A glutamate sits among the leucine, valine and tyrosine side chains of a helix, a negative charge in largely greasy surroundings. It marks the site on our target, a Pseudomonas response regulator (possibly just one domain of it). The binder is a nanobody, numbered sequentially along its chain rather than by an antibody scheme. Every structure and outcome here is a computer prediction, not a measurement.

Target sequence: MQNKALRILVADEQHFHSMKIERDLNLLGYYRVAPVQSLRDLLQLVEYGDVPIDVLIVNAALGIQDHFDLISLCRYATQIRHALVYGQDLPAGFSCSAPAGRKVRANPTCLPDAASLRALMAQVDPWNRHLRRETASVH

Starting nanobody: EVQLVESGGGLVQAGGSLRLSCVASGITSSLLKMAWYRQPPGNERDWVATIGYLSTSYADSVKGRFTVSRDNAKNTLYLQMNSLEPEDTATYYCWDPFRRIWGQGTLVTVSS

The glutamate is the target's E47. In the starting model, the binder's CDR2 loop holds it through backbone hydrogen bonds from Y53 and L54 and a hydrogen bond from S55. Y53 also rests against the target's L43, V46 and L73, and L54 against its L43, Q44 and Y48. In CDR1, S30 meets the target's D69, and L32 its F68 and S72. The binder's framework residues N72 and A73 lie on the target's H67, and F98 in CDR3 lies on the target's Y76.

All mutations are in the binder. Each mutant is compared with the parent, the best design up to that point.

Q: What does F98→W do in CDR3?

A: It is predicted to weaken binding. Phenylalanine lies against the target's Y76, but with tryptophan the model cannot settle on a reliable complex. The larger double ring may be hard to accommodate, though there is no trustworthy pose to confirm that. The parent keeps F98.

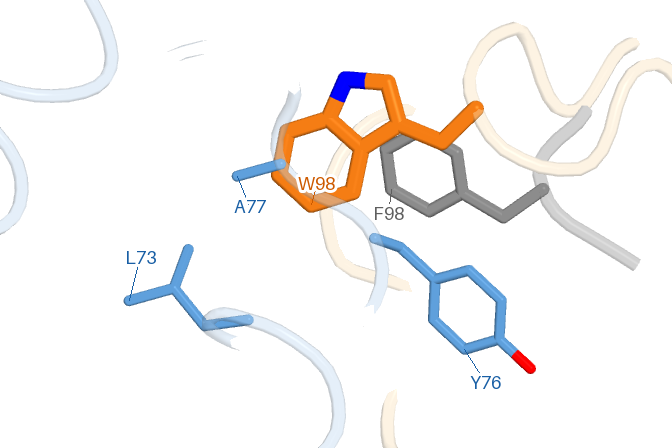
F98→W near the target's L73, Y76 and A77, with the old side chain gray, the new one orange and target residues blue. In every panel, a dashed line is a polar contact in that particular model; the description keeps to bonds found in a majority of the models.

Q: What about F98→L at the same position?

A: This mutant scores above the parent and replaces it. Leucine keeps the contact with the target's Y76, so that contact does not require an aromatic ring. Elsewhere, the binder's S30 gains a hydrogen bond to the target's D69. Together with the tryptophan result, this suggests that a more compact hydrophobic side chain lets the nanobody seat better.

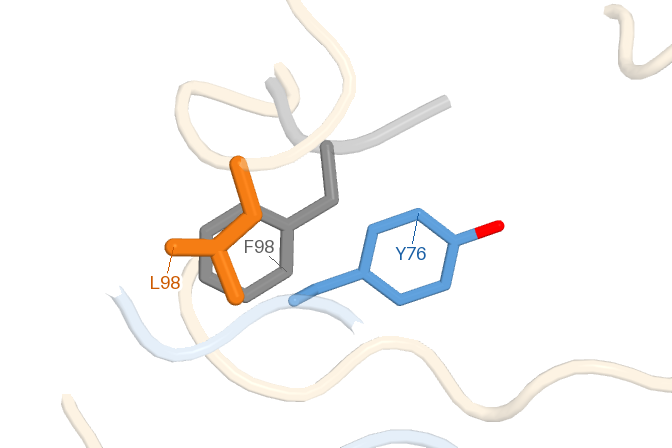
F98→L beside the target's Y76.

Q: How does Y53→F, which removes a hydroxyl from CDR2, compare?

A: By the model, it is less likely to bind, so Y53 stays. Phenylalanine touches the target's L43, V46, E47 and L73 just as tyrosine does, and the backbone hydrogen bond to E47 survives. The contacts do not explain why the hydroxyl matters.

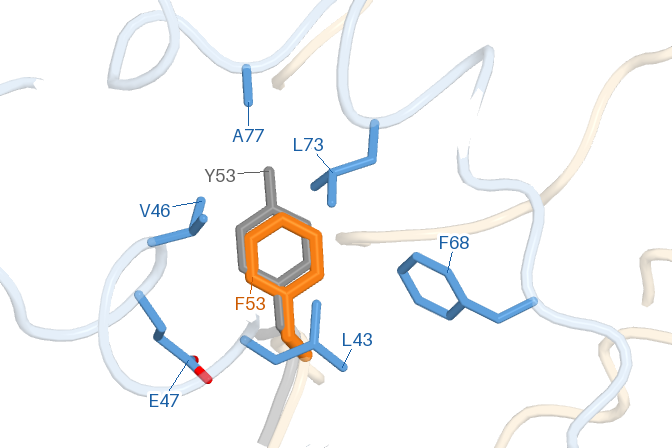
Y53→F among the target's L43, V46, E47, F68, L73 and A77.

Q: What happens with R99→I in CDR3?

A: Predicted binding is about unchanged, and the parent is retained. In the parent, R99 lies against the target's Y76, and isoleucine does the same. The contact probably relies on the hydrocarbon part of arginine more than on its charge. The hydrogen bond from the binder's S30 to the target's D69 disappears without evident cost.

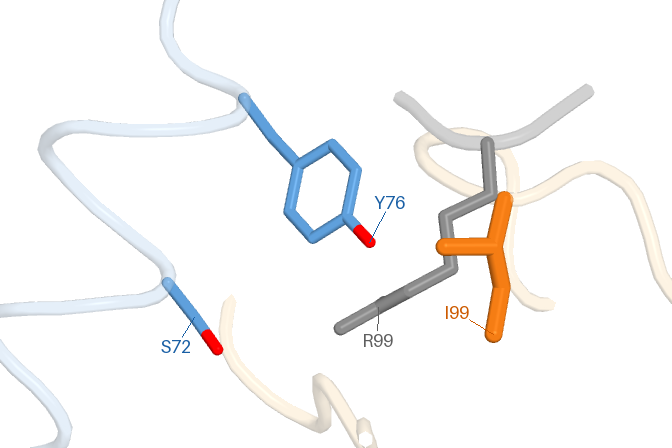
R99→I near the target's S72 and Y76.

Q: How do Y53→K, S55→Y and R99→F fare together?

A: The mutant scores far below the parent and is dropped. No dependable pose emerges. Lysine might seem a natural partner for the target's E47, but it replaces a ring that also covers the target's L43, V46 and L73. Tyrosine adds bulk where the small S55 bonds to E47, and phenylalanine replaces the arginine lying on the target's Y76. Disruption of CDR2 is a plausible cause, but the mutations cannot be judged separately.

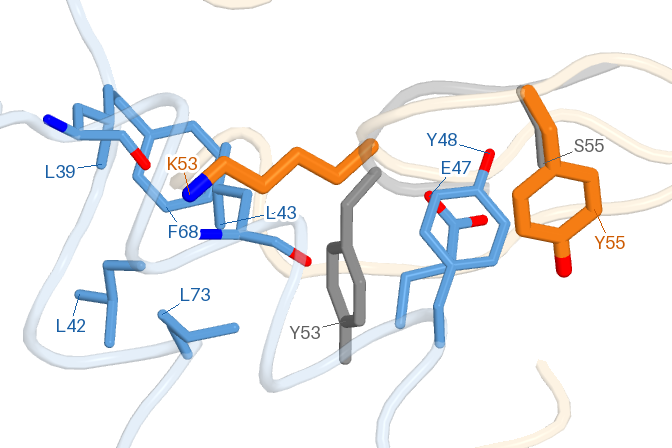
Y53→K and S55→Y laid onto the parent's pose, with the target's L39, L42, L43, E47, Y48, F68 and L73.

Q: What follows from S30→K and L32→F in CDR1, combined with L54→F in CDR2?

A: The combination is predicted to weaken binding and is not kept. The nanobody shifts on the target. K30 gives up serine's hold on the target's D69 and makes a backbone-to-backbone hydrogen bond with its H67. F54 spreads onto the target's R40 and Y48, while the binder's S29 now touches D69 and its R99 forms a salt bridge there.

Meanwhile F32 leaves the target's S72 and reaches its L43, V46 and E47, and the binder's Y53 loses its packing on V46, E47 and L73. The new ring appears to compete with Y53 for the same surface, so the added contacts may come at the expense of better ones.

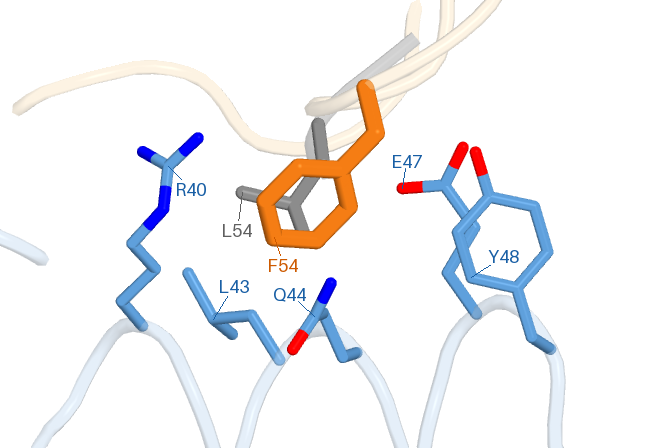
L54→F with the target's R40, L43, Q44, E47 and Y48.

Q: What is the effect of P97→I in CDR3?

A: It is predicted to strengthen binding, and the mutant becomes the parent. Neither residue touches the target consistently, so contacts offer no explanation. Proline restricts the backbone, and replacing it may help the neighbouring L98 and R99 settle against the target's Y76.

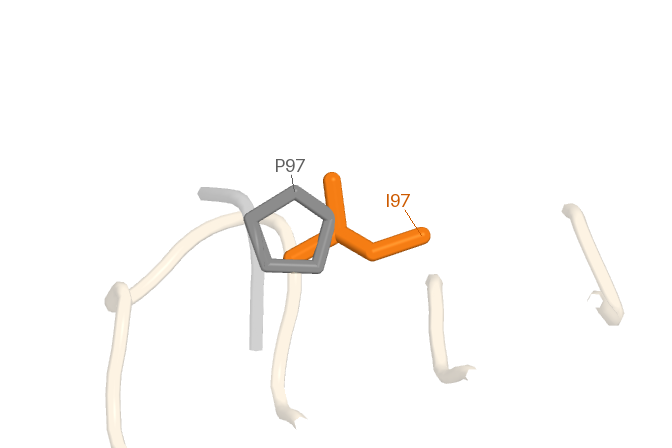
P97→I, with no target residue close enough to be drawn.

Q: What does L54→E, which puts an acid into CDR2, do?

A: The model rates this mutant far less likely to bind, and L54 stays. Leucine sits on the target's L43 and Q44, with its backbone bonded to E47. The mutant adopts a different pose, in which E54 instead hydrogen-bonds to the target's T78. In the original pose, glutamate would trade hydrophobic packing for a negative charge beside E47, which probably disfavors that arrangement.

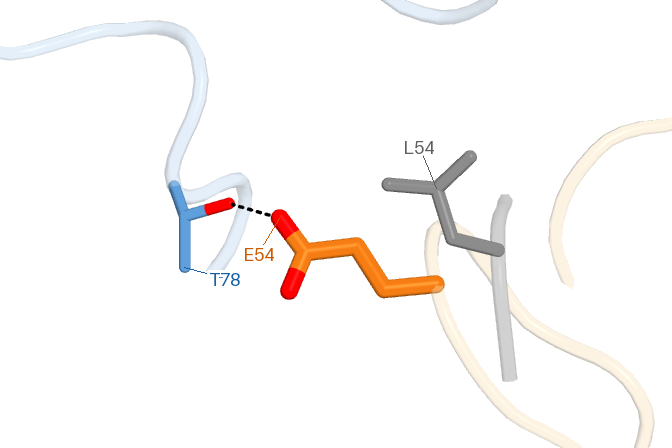
L54→E with the target's T78, the old binder laid onto the new pose.

Q: How does the combination of S30→R, Y53→K and L54→Y compare?

A: Predicted binding falls sharply, and the parent stands. The model finds no convincing placement for this mutant. It changes the serine bonded to the target's D69 and both CDR2 residues that cover the target's L43. Offering positive charges to D69 and E47 is apparently not enough. Both mutants carrying Y53→K lack a reliable pose, which casts suspicion on that mutation without isolating it.

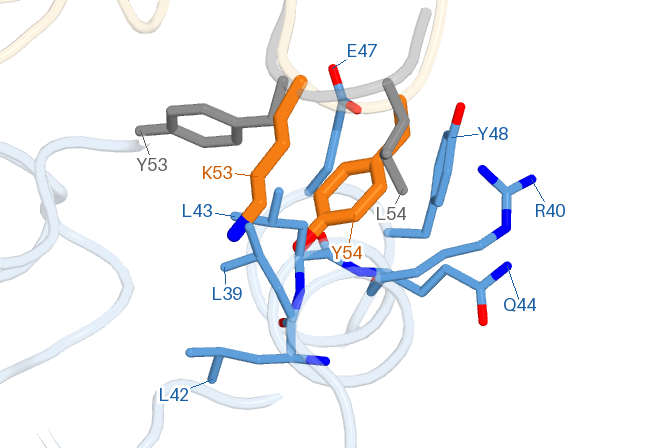
L54→Y and Y53→K laid onto the parent's pose, with the target's L39, R40, L42, L43, Q44, E47 and Y48.

Q: What does S30→K do on its own?

A: It scores below the parent and is set aside. Lysine still touches the target's D69, but serine's hydrogen bond is gone and no salt bridge replaces it. A short hydroxyl side chain may reach this aspartate more readily than a long, flexible one, even one of complementary charge.

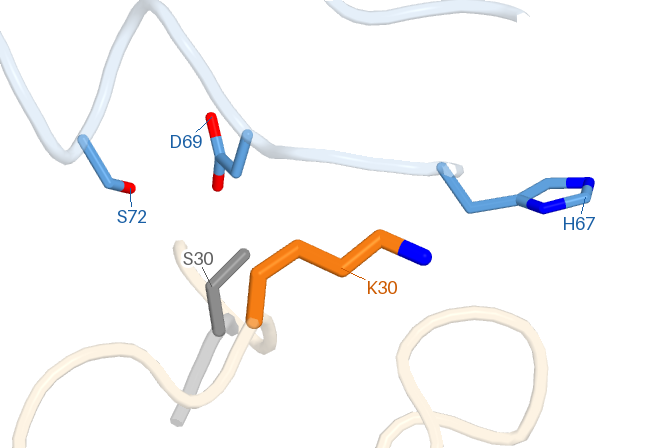
S30→K near the target's H67, D69 and S72.

Q: What happens when S30→I, G52→E and Y53→Q are made together?

A: This mutant is much less likely to bind, by the model, and is discarded. It has no reliable pose. In the parent, G52 only grazes the target's E47, so glutamate there would bring both bulk and a like charge. Glutamine removes the Y53 ring from the hydrophobic patch, and isoleucine removes the hydroxyl that bonds to the target's D69. Any of these could contribute.

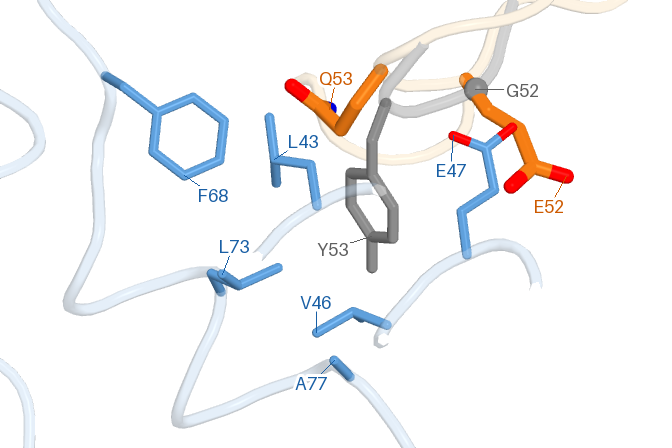
Y53→Q and G52→E with the target's L43, V46, E47, F68, L73 and A77.

Q: And S30→I alone?

A: The prediction is weaker binding, so S30 remains. Isoleucine rests on the target's D69, but its side chain cannot hydrogen-bond, and a hydrocarbon is probably a poor neighbour for a carboxylate. The drop is smaller than in the preceding mutant, suggesting that G52→E, Y53→Q or both add to the damage there.

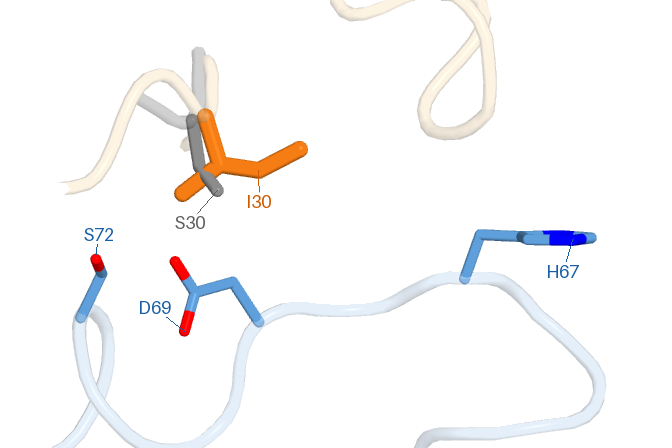
S30→I near the target's H67, D69 and S72.

Q: How do L32→Q, S55→R and R99→Y, one in each CDR, fare?

A: Together they score below the parent and are not carried forward. Q32 keeps the target's F68 and gains a hydrogen bond to the backbone of D69, but loses leucine's contacts with S72 and L73. R55 touches the target's E47 and Y48, yet bonds to the backbone of E47 and forms no salt bridge. Y99 stays on the target's Y76. Lost hydrophobic packing at position 32 may outweigh the new polar contacts, though no mutant tests this alone.

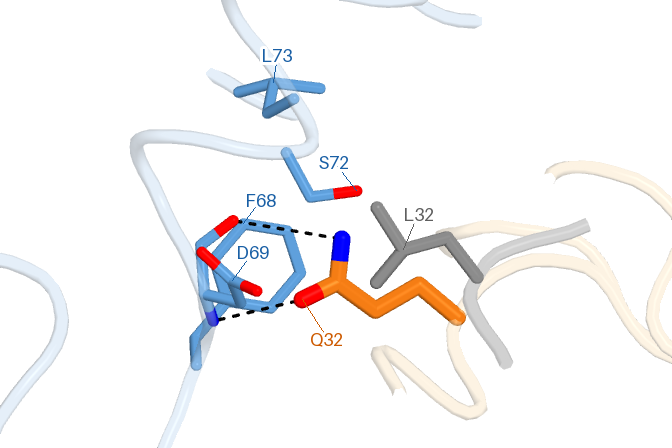
L32→Q with the target's F68, D69, S72 and L73.

Q: What is the result of L54→F with L98→N and R99→H?

A: These mutations are predicted to weaken binding greatly, and the parent is unchanged. F54 again extends leucine's footprint to the target's R40 and Y48, and H99 still lies on the target's Y76. N98, however, scarcely reaches Y76. Exchanging leucine for a polar amide is a likely source of the loss, although F54 and H99 may share the blame.

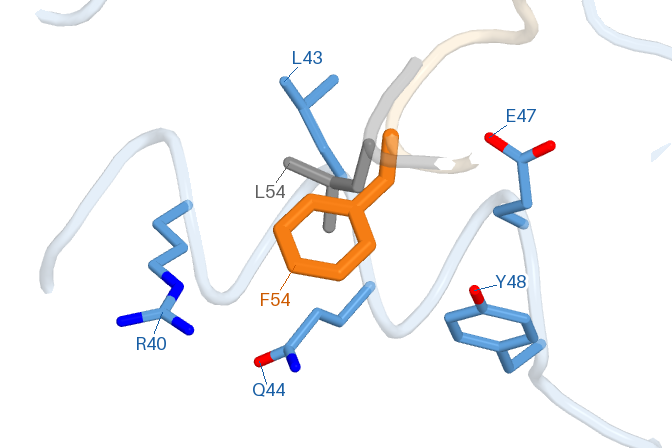
L54→F with the target's R40, L43, Q44, E47 and Y48.

Q: What do T28→G, S29→A and L31→I do in CDR1?

A: The mutant scores above the parent and takes its place. None of the original residues has a lasting contact with the target. Afterwards, G28 just brushes the target's D69 and S72, A29 brushes D69, and I31 still makes no steady contact. The binder's L32 even loses the target's L73. These contacts do not account for the gain. The loop around S30 may adopt a better shape, but the credit belongs to the set.

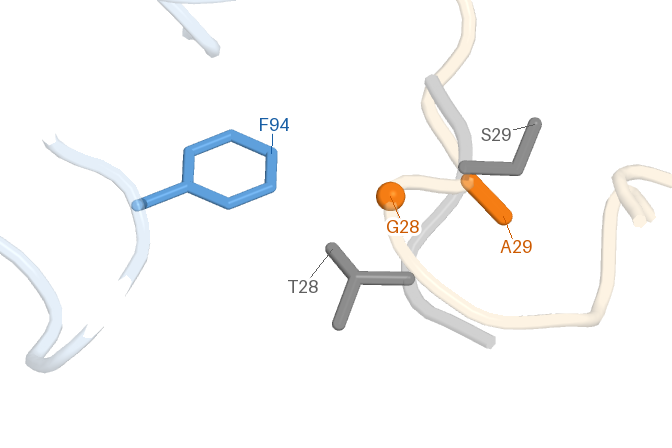
T28→G and S29→A, with the target's F94.

Q: How does S30→W compare?

A: By the model, it is less likely to bind, and serine is kept. Tryptophan touches the target's D69, S72 and Y76, and hydrogen-bonds to S72 instead of D69. The binder's S55 gains a backbone hydrogen bond to the target's E47, but its R99 loses both a hydrogen bond to S72 and its place on Y76. The large ring seems to displace R99, so a wider footprint at one position costs contacts at another.

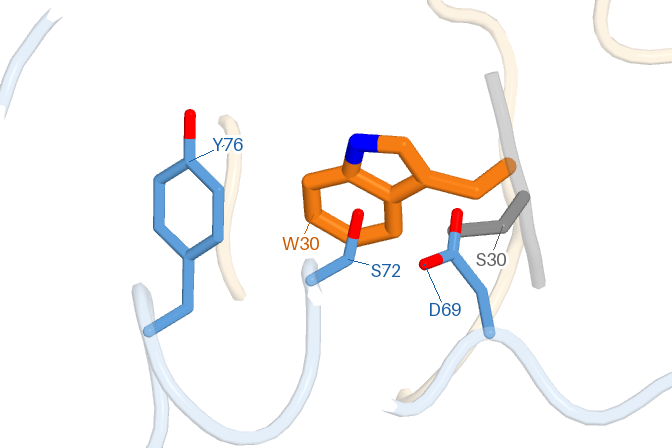
S30→W with the target's D69, S72 and Y76.

The best design overall carries T28→G, S29→A, L31→I, P97→I and F98→L. It scores far above the starting nanobody, and the model is confident in its interface.

Final nanobody: EVQLVESGGGLVQAGGSLRLSCVASGIGASILKMAWYRQPPGNERDWVATIGYLSTSYADSVKGRFTVSRDNAKNTLYLQMNSLEPEDTATYYCWDILRRIWGQGTLVTVSS

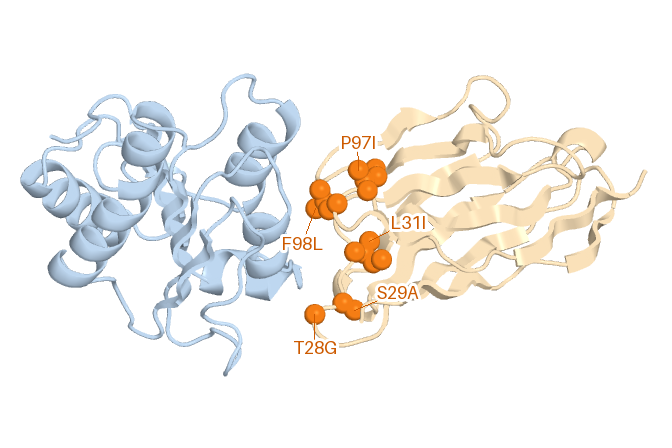
The whole final complex, with the target pale blue, the binder pale orange and side chains that differ from the start as orange spheres.

The predictions favor a binder whose CDR2 holds the target's E47 with hydrogen bonds while covering the hydrophobic surface around it. That means tyrosine at 53, against the target's L43, V46, F68 and L73, leucine at 54, against L43 and Q44, and serine at 55. In CDR1, they favor a small hydroxyl at 30 for the target's D69 and leucine at 32 for its F68 and S72, although alternatives at 32 and 55 appear only in combinations. The binder's N72 and A73 support the interface at the target's H67, with N72 also bonding to the backbone of D66.

On the target's Y76, a compact hydrophobic residue at binder position 98 scores best. Position 99 accepts isoleucine as well as arginine, though the final design's arginine also bonds to the target's S72. Loop positions with little or no direct contact, such as 97 and the group 28, 29 and 31, are worth varying.

The predictions argue against acids in CDR2 near the target's E47, any tested replacement for the binder's Y53 or S30, and tryptophan at 98. Adding positive charge opposite the target's acids brings no predicted gain in these mutants, and neither does extra bulk that takes over a neighbour's contacts.